Scientist: This site, on a CBS domain-containing protein from rosids, mixes greasy side chains and a tyrosine with lysines and arginines. How does a binder cover the nonpolar surface while accommodating the charges around it?

The target is: MVALRIEVLLGFNKSMLSPYLLPQVLPGNPIERIMLPLETVRPLSGSLELKKVVMRLYREPVVPIIDDWGSCIGLLHREDCCEMNAPLSTMMRSPPPCVTTTTSIGHVVDLVLKKKYKMVIVVKHNNLNGTTHGSRAVGVFTAE

The starting design, a 74-residue helical minibinder, is: HETAEERELRRLAEMGLAVLESGDVDDEEDLEDAEEALRFLRRRISRNPELYRERRRIVREMRRQIRRARAAAQ

Computed backbone of the complex, before any changes:
């Protein structure tokens, strides 16, 4: 599944009618239909030192940061990276901006444009007997 | 006279060279990431003539260090 960039979503009405509208991108549909699954963006451990990951940051301006249990605890922005021997968790932005899997695409796009986020984490609530019991990061939406 | 993007890329290039010189890039995945970083820098040539010259020198040195690391791994 190929994630759609925010520029494609915004461009549908600006230049000409698009004959190739994808049903998955309608503003009313849930974000999970177009999100990137979290594992595909290769999250980094917050305990890694910056020097180990500098080479990824050339092409990846924002990377999700996870703890030892796989929970997403922040986002590392390359513009904030300044200390080669420091753990990533000391330079990440925390908490990450989050939406749920059922948040509409239109809502997420509005949020990203208003707050100028580069990446938003998509979470799914863990249910136990119909009661919400925490949440788990399952994907990302990127404006890049 | 230096844009924010140009400053960020210069800073990344300096950090990347320092990492390569320290020998911390020694396995295949890290070397592949370093080669991709080098390709990215080559595509992002600054329009400032002084920044262009400095950035090209760093790119040449990064390539030399990557070749040295690959030779040591063979």
């Amino acid at each position: 599944m190929v994630a759609l960039r925010i520029e494609v979503l915004l461009g549908f009405n600006k230049s000409m009618l698009s004959p190739y509208l994808l049903p998955q991108v309608l503003p009313g549909n849930p974000i999970e239909r177009i999100m990137l699954p979290l594992e595909t963006v290769r999250p980094l451990s917050g305990s890694l030192e910056l020097k180990k990951v500098v080479m990824r940051l050339y092409r990846e301006p924002v990377v999700p940061i996870i703890d030892d249990w796989g929970s997403c605890i922040g986002l590392l922005h390359r513009e904030d990276c300044c200390e080669m021997n420091a753990p990533l968790s000391t330079m990440m932005r925390s908490p990450p901006p989050c939406v749920t899997t059922t948040t509409s695409i239109g809502h997420v796009v509005d949020l990203v444009l208003k707050k100028k986020y580069k990446m938003v984490i998509v979470v799914k609530h863990n249910n136990l007997n119909g009661t919400t019991h925490g949440s788990r990061a399952v994907g990302v939406f990127t404006a890049e | 006279h230096e844009t924010a993007e140009e400053r960020e890329l210069r800073r990344l290039a300096e950090m990347g060279l320092a990492v390569l010189e320290s020998g911390d890039v020694d396995d295949e995945e890290d070397l592949e990431d370093a080669e991709e970083a080098l390709r990215f820098l080559r595509r992002r040539i600054s329009r400032n003539p002084e920044l262009y010259r400095e950035r090209r020198r760093i790119v040449r040195e990064m390539r030399r260090q990557i070749r040295r690391a690959r030779a040591a791994a063979q």

Colleague: At the outset, the binder's first two helices lie against target M55 and Y58, while its acidic residues pair with target R42, K52, R59 and R78. However plausible, all the structures and binding effects here are computed, not measured.

Scientist: What's L12→I, in the binder's first helix, likely to do to binding?

Colleague: Likely enhance it, so it enters the working design. Leucine touches target L57, Y58 and R78. Isoleucine keeps those and adds V54, though the backbone hydrogen bond to Y58 goes. Binder M15 also reaches target C82, and binder M62 meets Y58. Branching nearer the backbone may fit this nonpolar patch better.

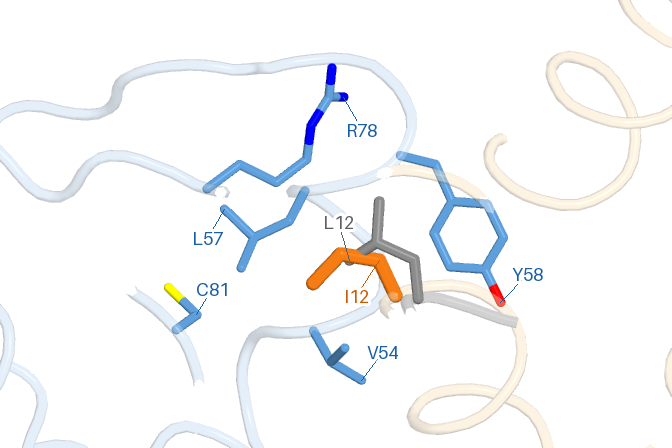
L12→I beside target V54, L57, Y58 and R78, with the old side chain gray, the new one orange and target residues blue. The close-ups each come from a single predicted structure, whose polar contacts are dashed; the discussion ignores those that don't recur across predictions.

Scientist: Is L41→W, in the second helix, a predicted improvement or a regression over the working design?

Colleague: A regression. Both side chains rest against target Y58, so the larger ring finds no new partner. It may be awkward to accommodate, but the contacts don't show why.

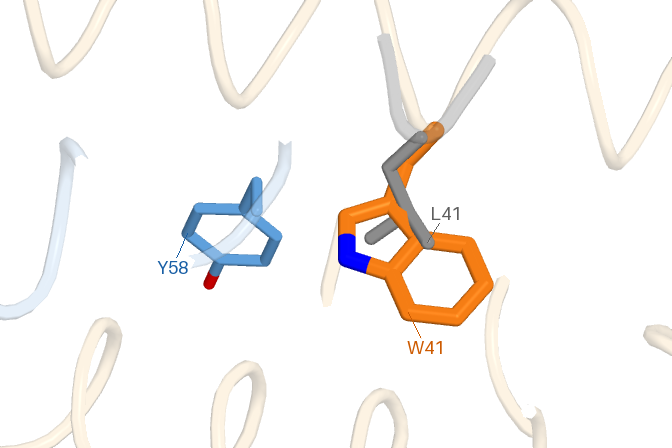
L41→W beside target Y58.

Scientist: Tell me whether L9→W, in the first helix, gains or loses affinity.

Colleague: It loses predicted affinity. Tryptophan touches target Y58 and R78, as leucine does, but its neighbors suffer. Binder E5 loses a salt bridge to R78, and binder I12 and M15 leave target V54 and C82. The bulk may nudge the helix out of position.

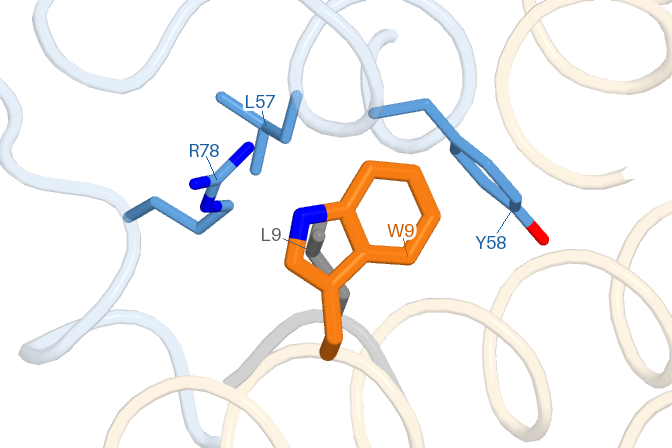
L9→W beside target L57, Y58 and R78.

Scientist: What is the expected binding outcome of A37→S, in the second helix?

Colleague: Probably much diminished binding. Alanine sits against target M55 and Y58. Serine keeps the Y58 contact and hydrogen-bonds to R59 and the M55 backbone, while binder D30 loses its salt bridge to target K52. The new bonds may not repay the cost of taking a hydroxyl out of water.

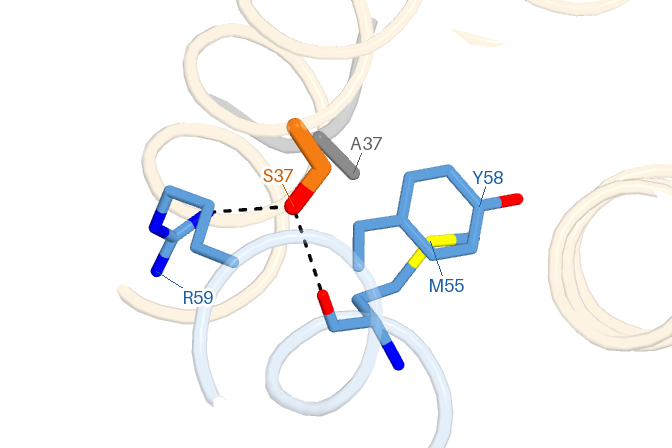
A37→S beside target M55, Y58 and R59.

Scientist: What's E8→R, in the first helix, likely to do?

Colleague: Likely weaken binding a great deal. Glutamate forms a salt bridge with target R78, despite lying near the like-charged E79. Arginine keeps only the contact with E79. Losing the bridge and bringing a positive charge near R78 could together explain the drop.

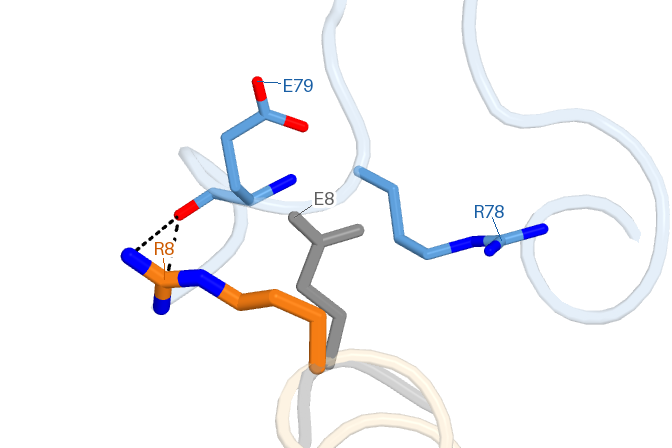
E8→R beside target R78 and E79.

Scientist: In predicted binding, is A34→P an improvement or a regression?

Colleague: A large regression. Alanine lies against target M55, but with proline the binder has no reliable placement. Proline lacks the amide hydrogen that a helix uses for its backbone bonds, so it may distort the second helix.

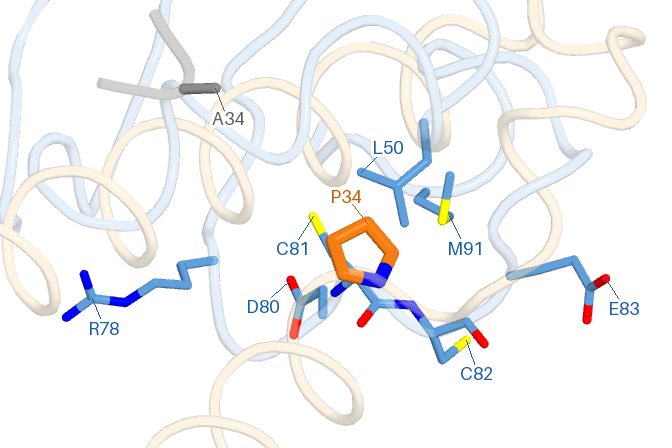
A34→P laid onto the earlier design's pose, with target residues including L50, R78, C81 and C82.

Scientist: Does A37→E gain or lose affinity?

Colleague: It loses a great deal, by the prediction. Alanine's contacts with target M55 and Y58 give way to a complex too uncertain to read. Taken with serine, this suggests that the spot tolerates polar groups poorly, even with target R59 nearby.

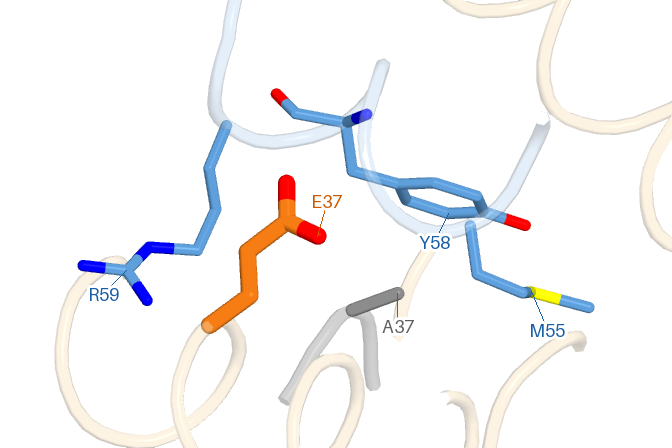
A37→E laid onto the earlier design's pose, beside target M55, Y58 and R59.

Scientist: What should we expect from M62→I, in the third helix?

Colleague: Probably far weaker binding. Methionine touches target Y58, while the isoleucine candidate has no dependable binding arrangement. Both are nonpolar, so methionine's reach and flexibility may matter, though there are no new contacts to check that against.

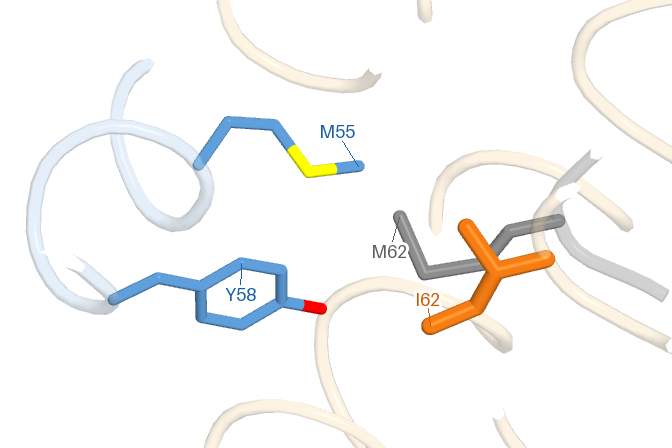
M62→I beside target M55 and Y58.

Scientist: And what's M62→P likely to do?

Colleague: Likely diminish binding severely. Again, how the binder sits is uncertain. Proline removes the long side chain that reaches target Y58, and it may also bend the third helix.

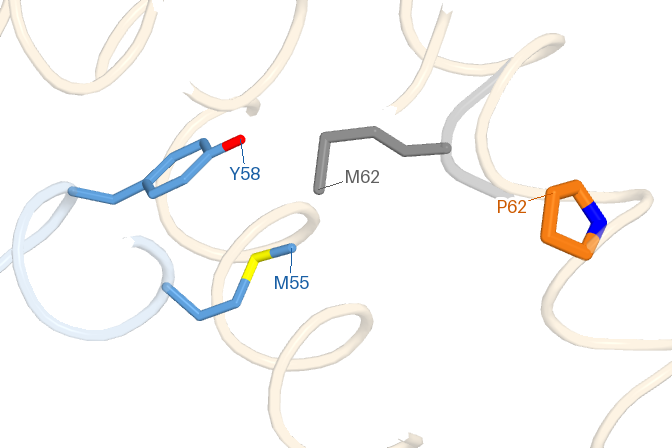
M62→P laid onto the earlier design's pose, beside target M55 and Y58.

Scientist: Take A13→I in the first helix with D33→E in the second. Improvement or regression?

Colleague: A large predicted regression. Like alanine, I13 touches target Y58 and keeps a backbone hydrogen bond to it. D33 pairs with target R42, and E33 adds bridges to R56 and R59 but approaches the like-charged E60. Binder E29 loses its bridge to R42. This candidate alone can't show which mutation is costly.

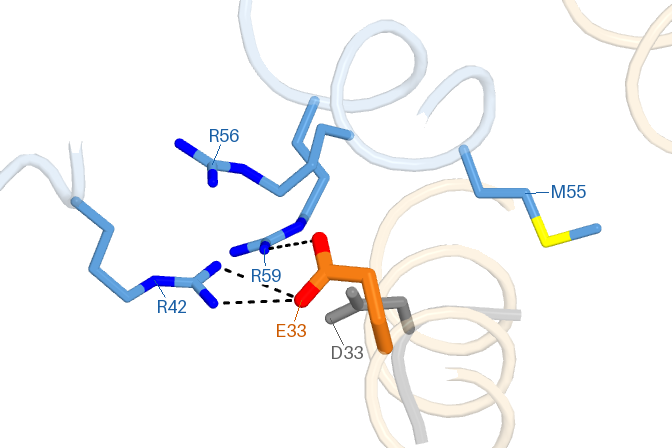
D33→E beside target R42, M55, R56 and R59.

Scientist: Tell me whether affinity rises or falls with D24→E, in the loop after the first helix, plus L41→D.

Colleague: Predicted affinity falls sharply. D24 only grazes target K51, whereas E24 forms a salt bridge with it. But D41 gives up leucine's contact with target Y58, and binder E8, A13 and L20 lose interactions too. I suspect the charge replacing leucine, though the mutations aren't separated.

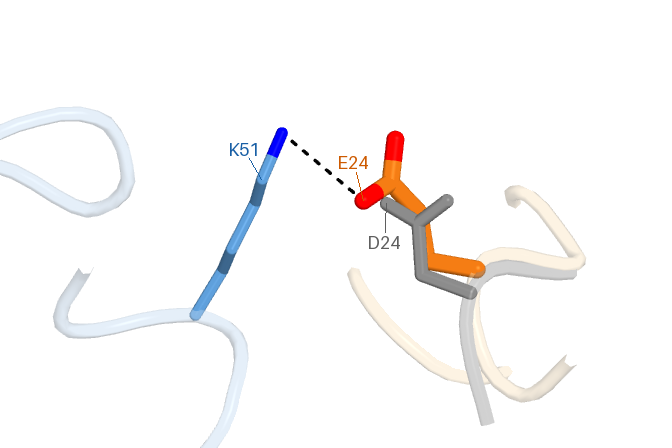
D24→E beside target K51.

Scientist: What is the expected outcome of E29→R, in the second helix, together with L41→W?

Colleague: Probably much diminished binding. W41 still touches target Y58, but R29 abandons glutamate's salt bridge to target R42, and binder D30 loses target K52. L41→W alone costs less, so the charge reversal seems to add harm, perhaps through repulsion from this basic edge.

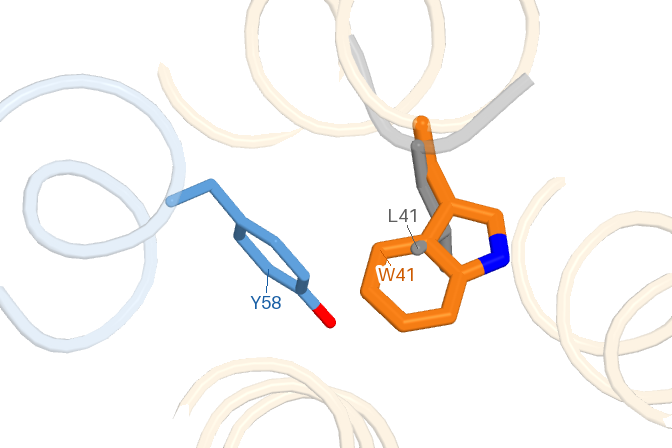
L41→W beside target Y58.

Scientist: What's D33→E likely to do by itself?

Colleague: Likely enhance binding, and it joins I12 in the working design. Aspartate pairs only with target R42. Glutamate, one carbon longer, spans R42 and R59, which seems to outweigh the loss of binder E29's bridge to R42. That points to A13→I as the liability in the earlier pair, perhaps by crowding target Y58.

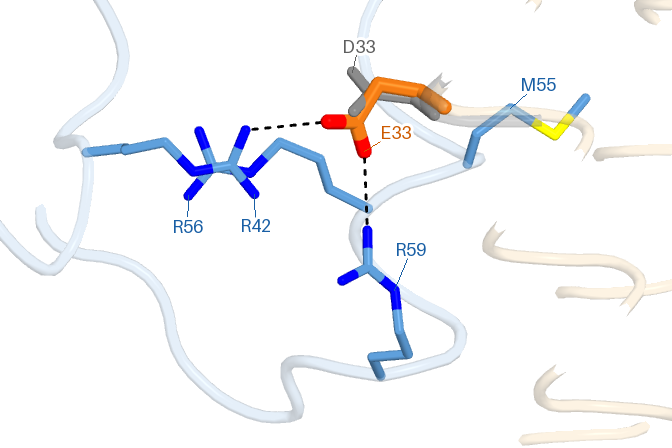
D33→E beside target R42, M55, R56 and R59.

Scientist: Is E5→D in the first helix, with F40→D in the second, an improvement or a regression?

Colleague: A large regression in predicted binding. The shorter D5 loses the salt bridge to target R78, as does binder E8. F40 lies against target Y58 and R59, and D40 still touches Y58 and pairs with R59. That bridge may be a poor trade for a broad nonpolar surface, but either mutation could be responsible.

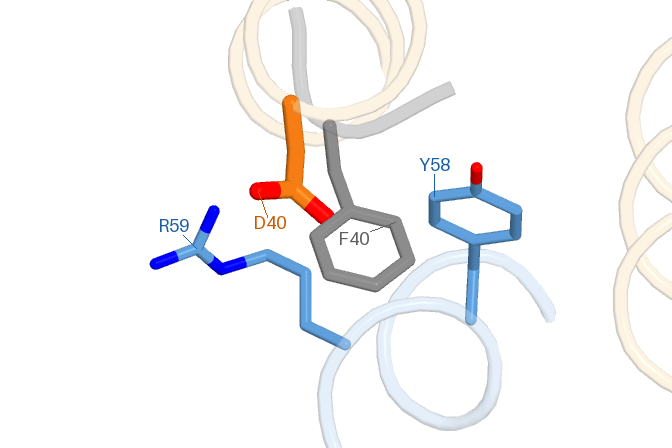
F40→D beside target Y58 and R59.

Scientist: Does D24→A gain or lose affinity?

Colleague: Neither; predicted affinity is about the same, so D24 stays. In the current working design it forms a salt bridge with target K51, while alanine makes no lasting contact. An exposed loop bridge may be worth little, or binder M15's new contacts with target L50 and V54 may compensate.

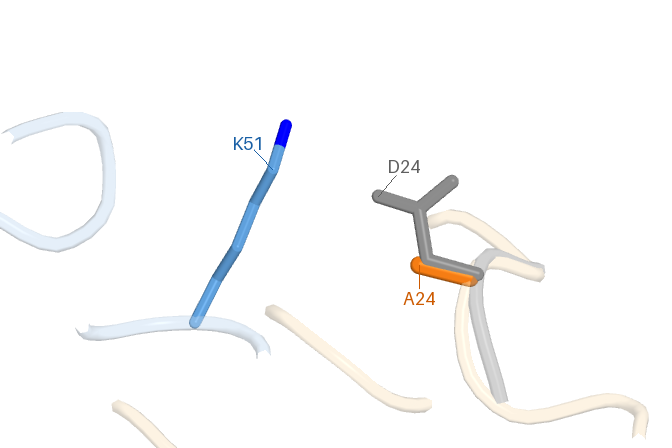
D24→A beside target K51.

Scientist: What is the expected outcome of E5→R with E8→T?

Colleague: Probably unchanged binding, and neither is kept. Both glutamates give up their bridges to target R78. R5 finds no stable partner, while T8 rests against target R78 and E79 without the like-charge conflict. These bridges therefore look dispensable, so the earlier trouble with E8→R may come more from arginine's own charge or bulk.

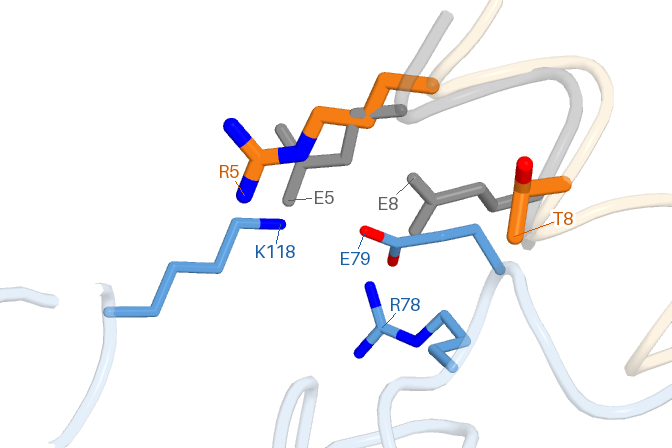
E8→T and E5→R beside target R78, E79 and K118.

Scientist: What's G16→Q, in the first helix, likely to do when combined with M62→A?

Colleague: Likely diminish binding greatly. Glycine just brushes target V54, M55 and Y58. Glutamine presses against them and hydrogen-bonds to the V54 and M55 backbone, while A62 loses methionine's contact with Y58. Glutamine may crowd a close approach, but the other replacements of M62 also fare badly, so the cause stays open.

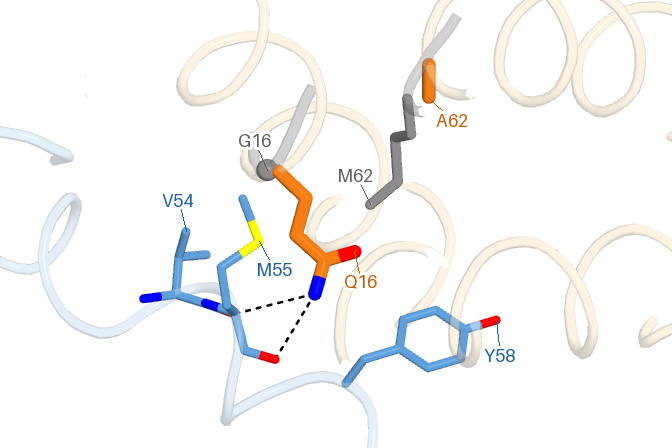
G16→Q and M62→A beside target V54, M55 and Y58.

Scientist: Is A37→M with F40→L an improvement or a regression?

Colleague: A predicted improvement, and both are kept. The partners stay the same: target M55 and Y58 for position 37, Y58 and R59 for position 40. Binder M15 and V19 gain contacts with target V54 and M55, respectively, while the R78 bridges go and binder I12 leaves target L57. A longer nonpolar side chain at 37 and a smaller one at 40 may share the space better, but neither can take the credit alone.

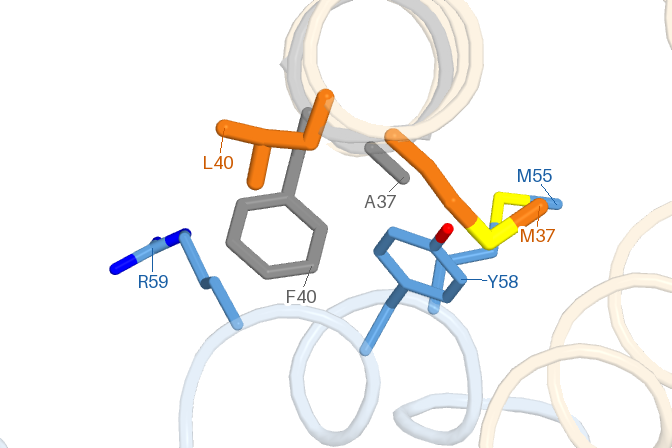
A37→M and F40→L beside target M55, Y58 and R59.

Scientist: Which design comes out best overall?

Colleague: The one carrying L12→I, D33→E, A37→M and F40→L. It is predicted to bind far better than the start, with a confidently modelled interface.

Its sequence is: HETAEERELRRIAEMGLAVLESGDVDDEEDLEEAEEMLRLLRRRISRNPELYRERRRIVREMRRQIRRARAAAQ

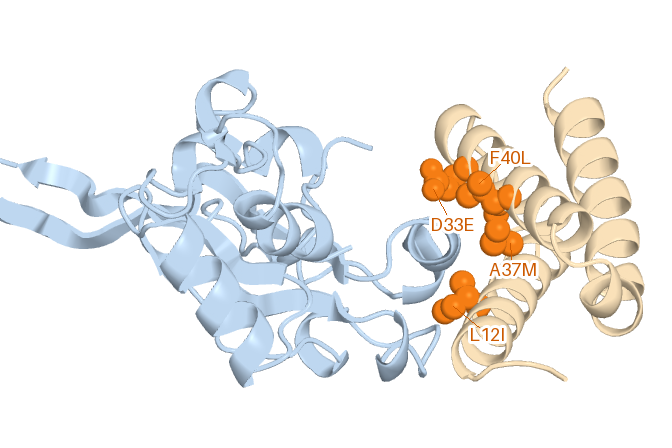
The final complex, with the target pale blue, the binder pale orange and side chains that differ from the start as orange spheres.

Scientist: So what does this target want from a binder?

Colleague: The predictions favor a fitted nonpolar surface over target V54, M55 and Y58. On the binder, that means isoleucine at 12, leucine at 9 and 41, small alanines at 13 and 34, and methionine at 37 paired with leucine at 40. M15, V19 and L20 extend the cover, reaching target C82 and M84 as well as V54 and M55. M62 is best retained, although it has no steady target contact in the final model.

At the edge, they favor acidic side chains facing the target's basic ones, especially binder E33, which reaches target R59. Binder D30 also pairs with target K52, while the bridges to K51 and R78 look expendable.

They disfavor serine or glutamate at binder position 37, proline at 34 or 62, tryptophan at 9 or 41, and arginine at 8. On evidence from paired mutations, they also argue against isoleucine at 13, arginine at 29 and, less certainly, aspartate at 40 or 41. Extra hydrogen bonds and salt bridges don't appear to make up for a poorer nonpolar fit around target Y58.